# Designing a minibinder for a DjlA N-terminal domain protein

The starting design is a helical minibinder of 68 residues, with no reliably modelled position on its target, a co-chaperone DjlA N-terminal domain-containing protein from Cyanophyceae. All structures and binding effects here are predicted in silico, not measured.

Target: MSGIIDTLKSLIKQHQNQVRNRKFVEAVMGSLALLALADGEISFAELIARDYFLDHVQELQIIEPNEAAELFRSYAQIIEADPQTGQDKVAEAVSHFCGDEVLGSLLLRICQAIAQSDTQYSHQEQAVIAKLAEILGLEI

Starting binder: MTRAERLVKFFLDYNPSSESQFDGLKEYKGEVLNEIGTLDEMIEILKEYKGENKEIAKRILEILEELR

Predicted complex (target, then binder):
Amino acid sequence: MSGIIDTLKSLIKQHQNQVRNRKFVEAVMGSLALLALADGEISFAELIARDYFLDHVQELQIIEPNEAAELFRSYAQIIEADPQTGQDKVAEAVSHFCGDEVLGSLLLRICQAIAQSDTQYSHQEQAVIAKLAEILGLEI
Amino acid sequence: MTRAERLVKFFLDYNPSSESQFDGLKEYKGEVLNEIGTLDEMIEILKEYKGENKEIAKRILEILEELR
Repeated sequence: MSGIIDTLKSLIKQHQNQVRNRKFVEAVMGSLALLALADGEISFAELIARDYFLDHVQELQIIEPNEAAELFRSYAQIIEADPQTGQDKVAEAVSHFCGDEVLGSLLLRICQAIAQSDTQYSHQEQAVIAKLAEILGLEI
Repeated sequence: MTRAERLVKFFLDYNPSSESQFDGLKEYKGEVLNEIGTLDEMIEILKEYKGENKEIAKRILEILEELR
């Protein structure tokens, strides 16, 4: 009796952890889309940097790279169509990681690295990263 | 879909309208693109491109071939 119930509890917890890991990929892709559009346009260099992190950051590899790229595209489309709605959706996704110092810090480090991947770290990009840190409850 | 296919498809479908979207690519060192294994593959994809954004594809191809 207890063995079957314990097994079921373990499977439910495993599923919940997988859902949380997917939510992290959503938060990162939304944050990168917001960062990329901070000055009004997405550059090819930023897409290359995004894909470099998809290939090298273990926490992002839970979802297929093509699916993560589609999440990025979906957020980018929302932000371009309605910047306030896009910002609110990114903030909602990122807020799930408020109080998670490990994953929150990882998200910020990825964003900072991509912001510095082109020749200038713009004021608009700095403002996006500061907002993300505020949502996460972290200091930069 | 490979990483090279994903990058090219996204950028061309995004319909870039500004030269600054290409200039960041020129500043990228070919070493990074080769490290992630995409430079030669993107060049091959762009040579075969038959979509609506042929002029943009040709521009990207020219830049990538200079990085080789």

Every mutation is made in the binder, and each design is compared with the reference, the best design so far.

## Design 1: R6H, D13S, Y14G

These first-helix residues have no established contacts. What does removing two charges and a tyrosine do to binding?

Prediction: It impairs binding. Neither design docks convincingly, so the cause is unclear.

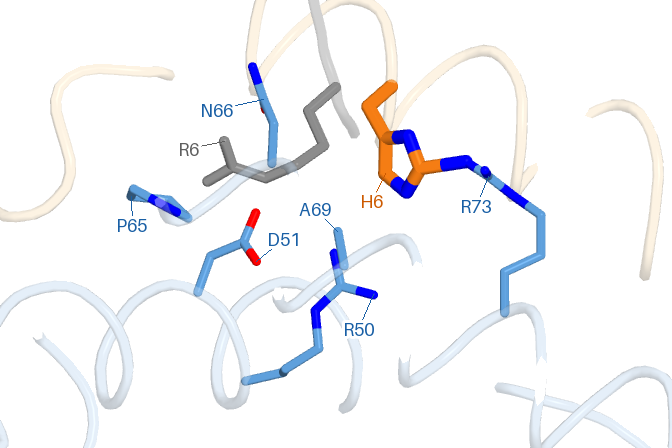
R6H near target R50, D51 and N66, with the old side chain gray, the new one orange and target residues blue. Only one of the repeated predictions is pictured each time, with dashes for its possible hydrogen bonds; the description keeps to bonds found in a majority of the models.

## Design 2: K29D

Loop residue K29 has no known partner. Which way does affinity move when its charge is reversed?

Prediction: Downward, though no dependable pose shows why.

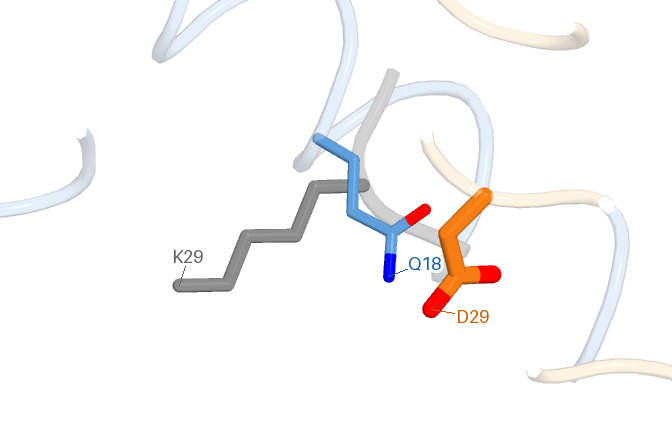
K29D in overlay, with target Q18.

## Design 3: F11N

F11, in the first helix, has no defined contacts. Is a small polar replacement expected to increase affinity?

Prediction: No; a decrease is expected. Docking stays uncertain, so lost hydrophobic surface is only a possible reason.

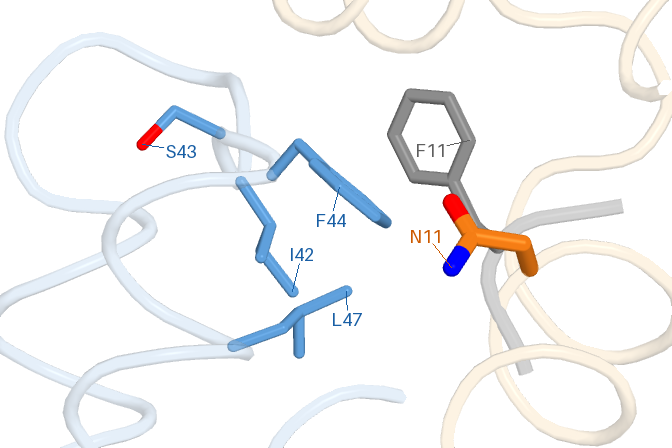
F11N near target F44 and L47.

## Design 4: R6L, L7I, E35Q

R6 and L7 in the first helix and E35 in the third lack assigned partners. How do these mutations affect binding?

Prediction: They weaken it, with no settled interface to explain the loss.

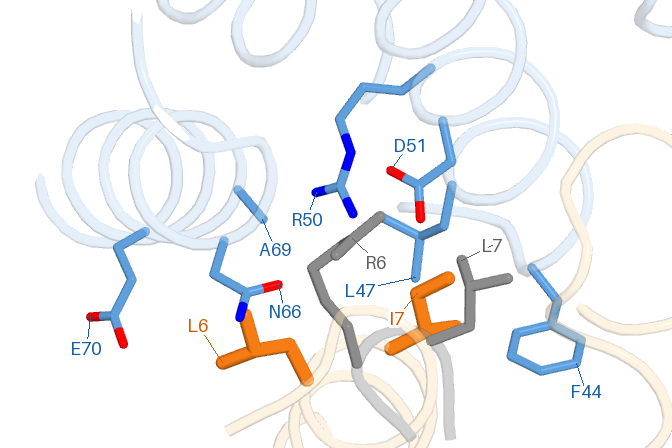
R6L and L7I near target L47, R50 and D51.

## Design 5: F10L, E27A, Y28F

These positions span the first helix, second helix and following loop, all without reliable contacts. Where does affinity go?

Prediction: Down. The binder remains unplaced, and no single mutation can be blamed.

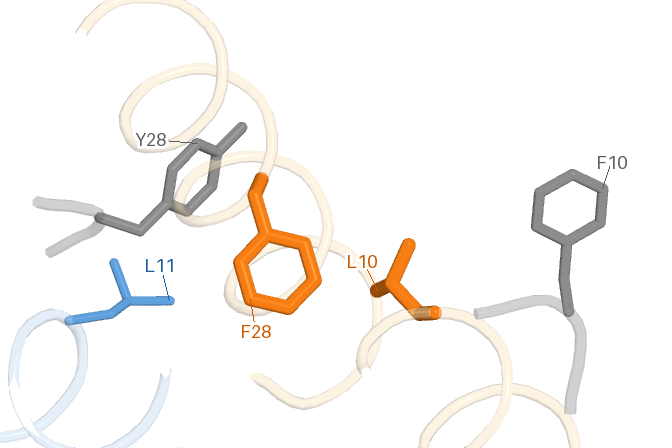
Y28F and F10L in overlay, with target L11.

## Design 6: M1Q

The N-terminal M1 has no established partner. Should glutamine raise affinity?

Prediction: No; it should fall, for reasons the uncertain pose cannot reveal.

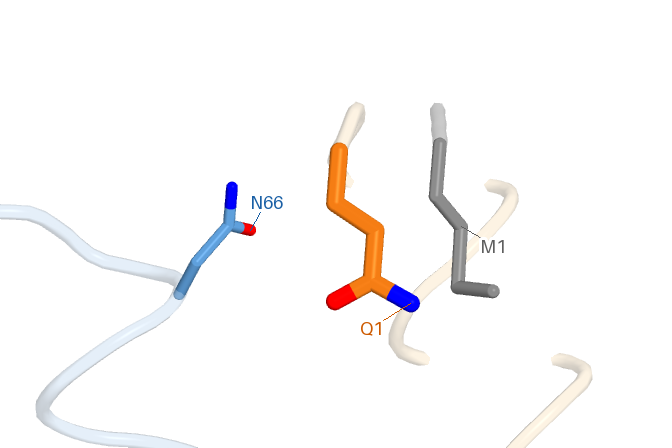
M1Q near target N66.

## Design 7: F10K

F10 has no defined contacts. What does a positive charge here do to binding?

Prediction: It impairs binding, and the binder still finds no clear site.

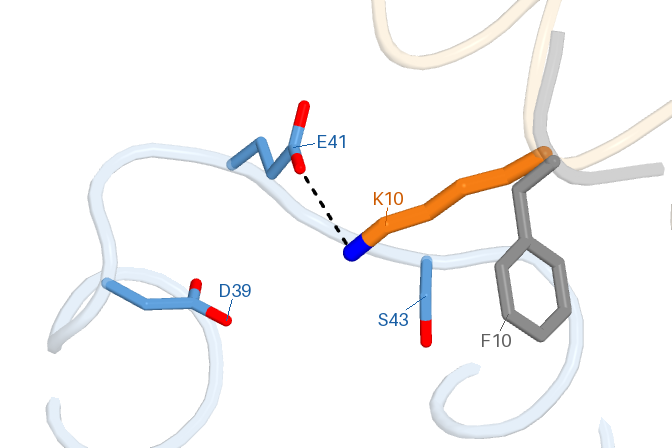
F10K in overlay, with target D39, E41 and S43.

## Design 8: L25P

L25, in the second helix, has no known partner. Which direction does affinity take with proline?

Prediction: Downward. Proline may disturb the helix, but neither pose is trustworthy.

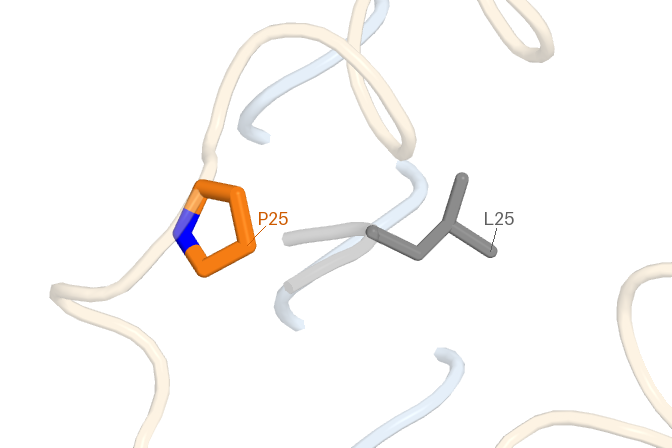
L25P in overlay, with no target residue close enough to draw.

## Design 9: F10D

F10 still has no assigned contacts. Is a negative charge here expected to increase affinity?

Prediction: Yes, a large increase is expected. The binder now docks in a defined pose, where D10 lies against target L47 and forms salt bridges with target R50 and R73. A carboxylate probably satisfies these arginines as phenylalanine, leucine and lysine cannot. This design becomes the reference.

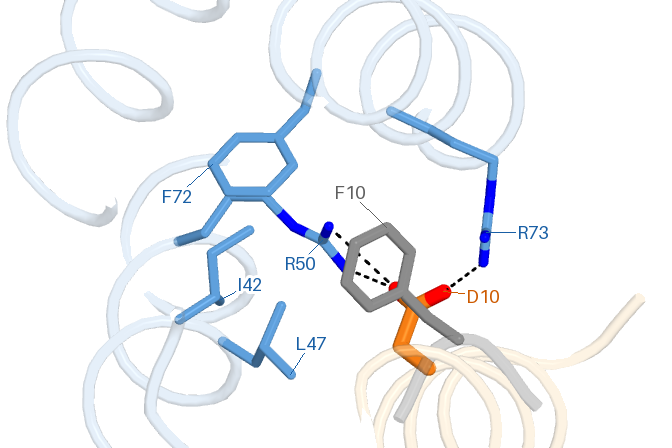
F10D near target L47, R50 and R73.

## Design 10: F22G

F22, in the second helix, rests on target F44. What does removing its side chain do to binding?

Prediction: It severely impairs binding, and the defined pose disappears. Glycine gives up the aromatic contact and may also loosen the helix.

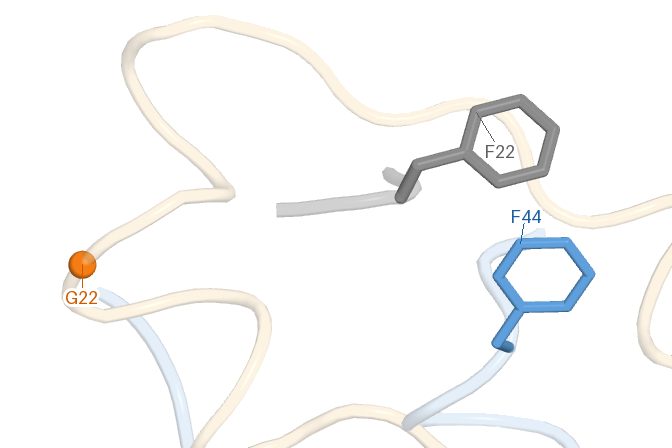
F22G in overlay, with target F44.

## Design 11: D10Y

D10 touches target L47 and pairs with target R50 and R73. Which way does tyrosine move affinity?

Prediction: Sharply downward. Docking becomes unreliable, probably because a bulky neutral ring cannot replace the salt bridges.

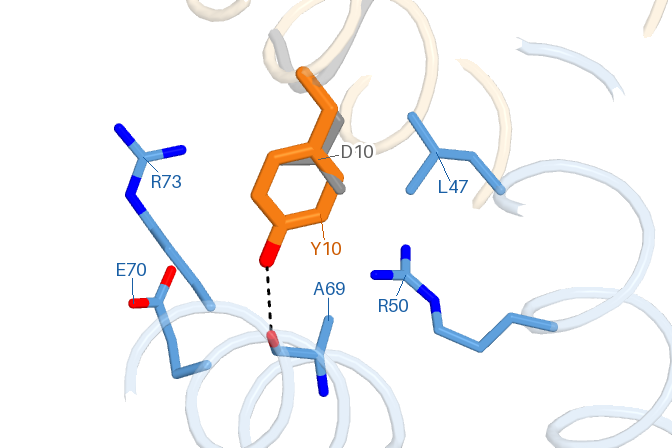
D10Y near target L47, R50 and R73.

## Design 12: M1F, P16F, L25F

M1 hydrogen-bonds through its backbone to target N66. Loop residue P16 touches target S43 and F44, and L25 also meets that F44. Should three phenylalanines increase affinity?

Prediction: No; a decrease is expected. F1 adds packing on target N66, F16 on target I42 and L47, and F25 and L7 on target I48. However, binder S17 loses its hydrogen bond to target E41. Extra contact evidently does not guarantee a better fit.

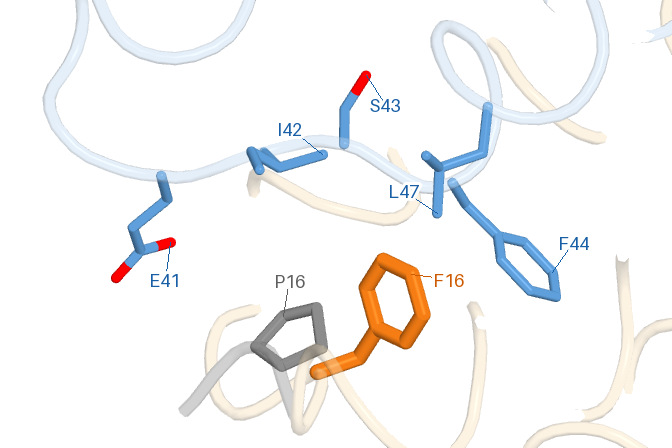
P16F near target I42, S43, F44 and L47.

## Design 13: D13R, S17R, K29D

D13 forms a salt bridge with target R73, loop residue S17 hydrogen-bonds to target E41, and K29 has no lasting contact. What do these charge changes do to binding?

Prediction: They greatly enhance it. Yet the new residues only graze the target: R13 at R73 and Q77, R17 at E41, and D29 at A45 and I48. Binder Y28 leaves target I48, while binder K9 and Y14 settle onto target R73 and A76, respectively. The first helix may be better seated, but no single mutation can take the credit. This is the new reference.

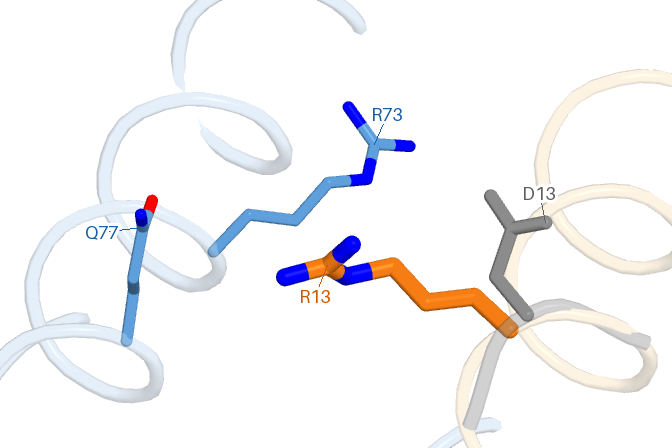
D13R near target R73 and Q77.

## Design 14: D10Y, F22Y, D29L

D10 pairs with target R50 and R73, F22 leans on target F44, and D29 brushes target A45 and I48. Where does affinity go with these replacements?

Prediction: Far down, and the pose is lost. D10Y is the likely cause, having done the same alone.

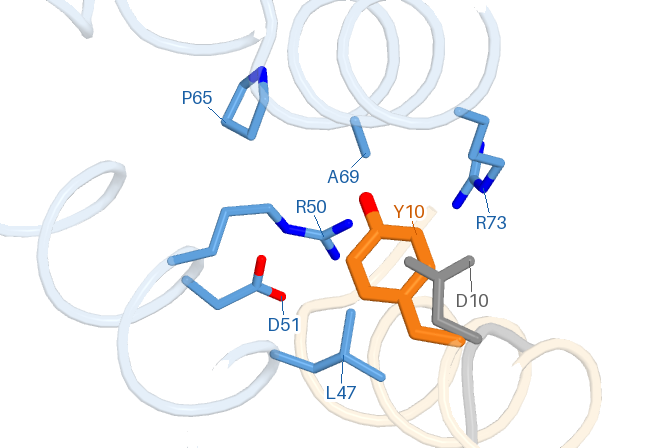
D10Y in overlay, with target L47, R50 and R73.

## Design 15: F11Y

F11 nestles against target F44, L47 and I48. Is an added hydroxyl expected to raise affinity?

Prediction: No; a decrease is expected. Y11 keeps the same partners, and binder P16 gains contact with target E41. The hydroxyl probably sits poorly in this nonpolar patch.

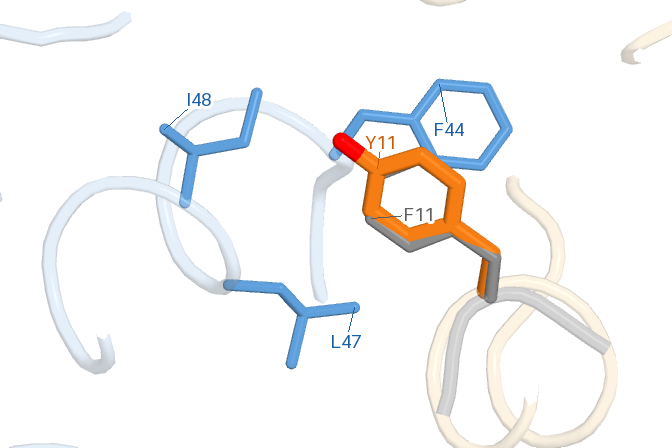
F11Y near target F44, L47 and I48.

## Design 16: F11L, N15D, P16E

F11 covers target F44, L47 and I48. In the loop, N15 skims that F44 and P16 rests on it. How do these mutations affect binding?

Prediction: They weaken it greatly, leaving no reliable pose. Leucine may underfill the patch, and the new acids may be repelled by target E41.

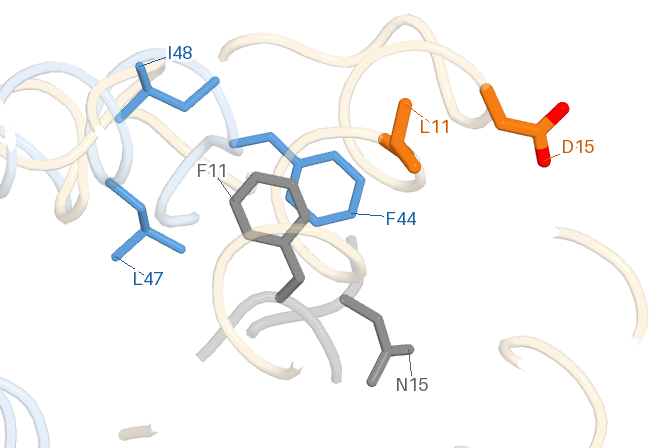
F11L and N15D in overlay, with target F44, L47 and I48.

## Design 17: R3A, N15K, F22Y

R3, in the first helix, forms a salt bridge with target D55. N15 skims target F44, and F22 packs against it. Which way does affinity move?

Prediction: Upward. A3 only brushes target D51, K15 has no steady partner, and Y22 stays on target F44. These contacts do not explain the gain, but suggest that the salt bridge was dispensable. All three mutations enter the reference.

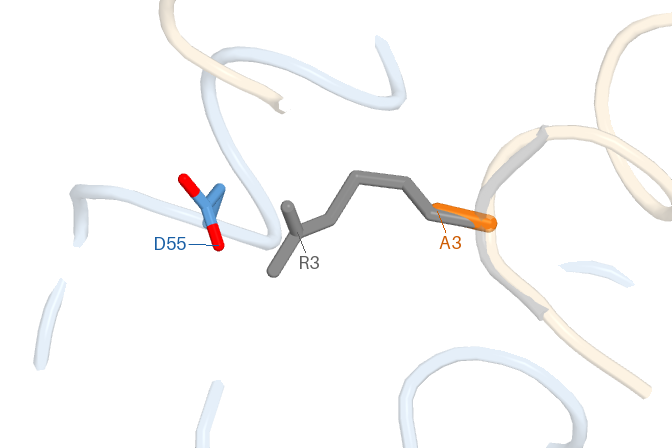
R3A near target D55.

## Design 18: L7D, F11M, Q21S

L7 touches target L47, I48 and D51, and F11 covers target F44, L47 and I48. Q21, in the second helix, meets target S43 and F44. Should these replacements increase affinity?

Prediction: No; a large decrease is expected, with no dependable pose. D7 would put a charge beside nonpolar residues and the acidic target D51, while the other mutations may thin the packing.

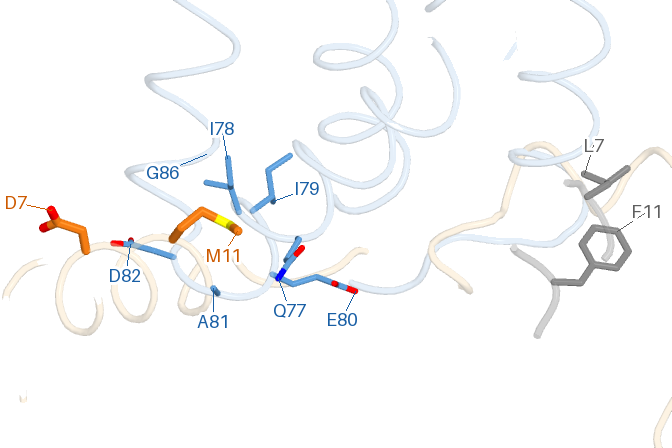
F11M and L7D in overlay, with target Q77, I78, I79 and E80.

## Design 19: L7F, K9L, F11I

L7 and F11 share the target's nonpolar patch, while K9 pairs with target E70 and lies along target R73. What do these hydrophobic replacements do to binding?

Prediction: They severely impair it. F7 loses target D51, I11 loses target I48, and L9 has no lasting partner, although binder R17 gains a hydrogen bond to the backbone of target G40. Poorer shape matching and the missing salt bridge may both contribute.

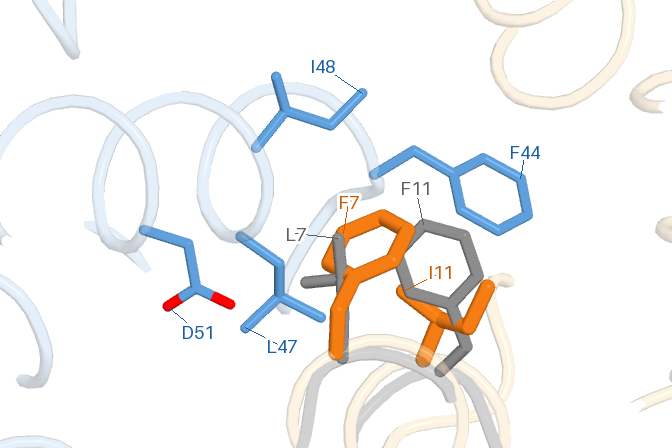
L7F and F11I near target F44, L47, I48 and D51.

## The final design

Design 17 is the best overall, with a confidently modelled interface and far better predicted binding than the start. It carries R3A, F10D, D13R, N15K, S17R, F22Y and K29D.

Final binder: MTAAERLVKDFLRYKPRSESQYDGLKEYDGEVLNEIGTLDEMIEILKEYKGENKEIAKRILEILEELR

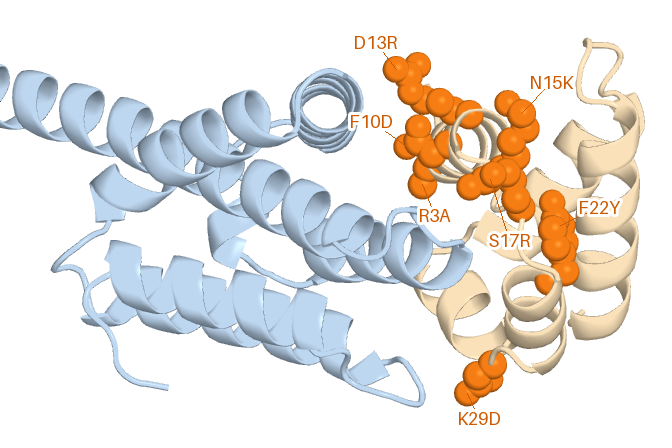
The final complex, with the target pale blue, the binder pale orange and the mutated side chains as orange spheres.

## What does this target want?

The predictions favor aspartate at binder position 10, facing target R50 and R73. Beside it, they favor nonpolar cover for target F44, L47 and I48: phenylalanine at binder position 11, an aromatic ring at 22 and, less directly tested, leucine at 7.

Around this center, binder Y14 packs against target I42, L47, F72 and A76, and binder V32, L33 and I36 cover target I48 and Y52 between them. Binder R6 and K9 form salt bridges with target D51 and E70, respectively. These contacts belong to the best model, though none was tested alone.

The predictions disfavor aromatic or positive side chains at binder position 10, a hydroxyl on the ring at 11 and glycine at 22. Combined mutations also caution against acid at 7, nonaromatic residues at 11 and bulk added around the rim.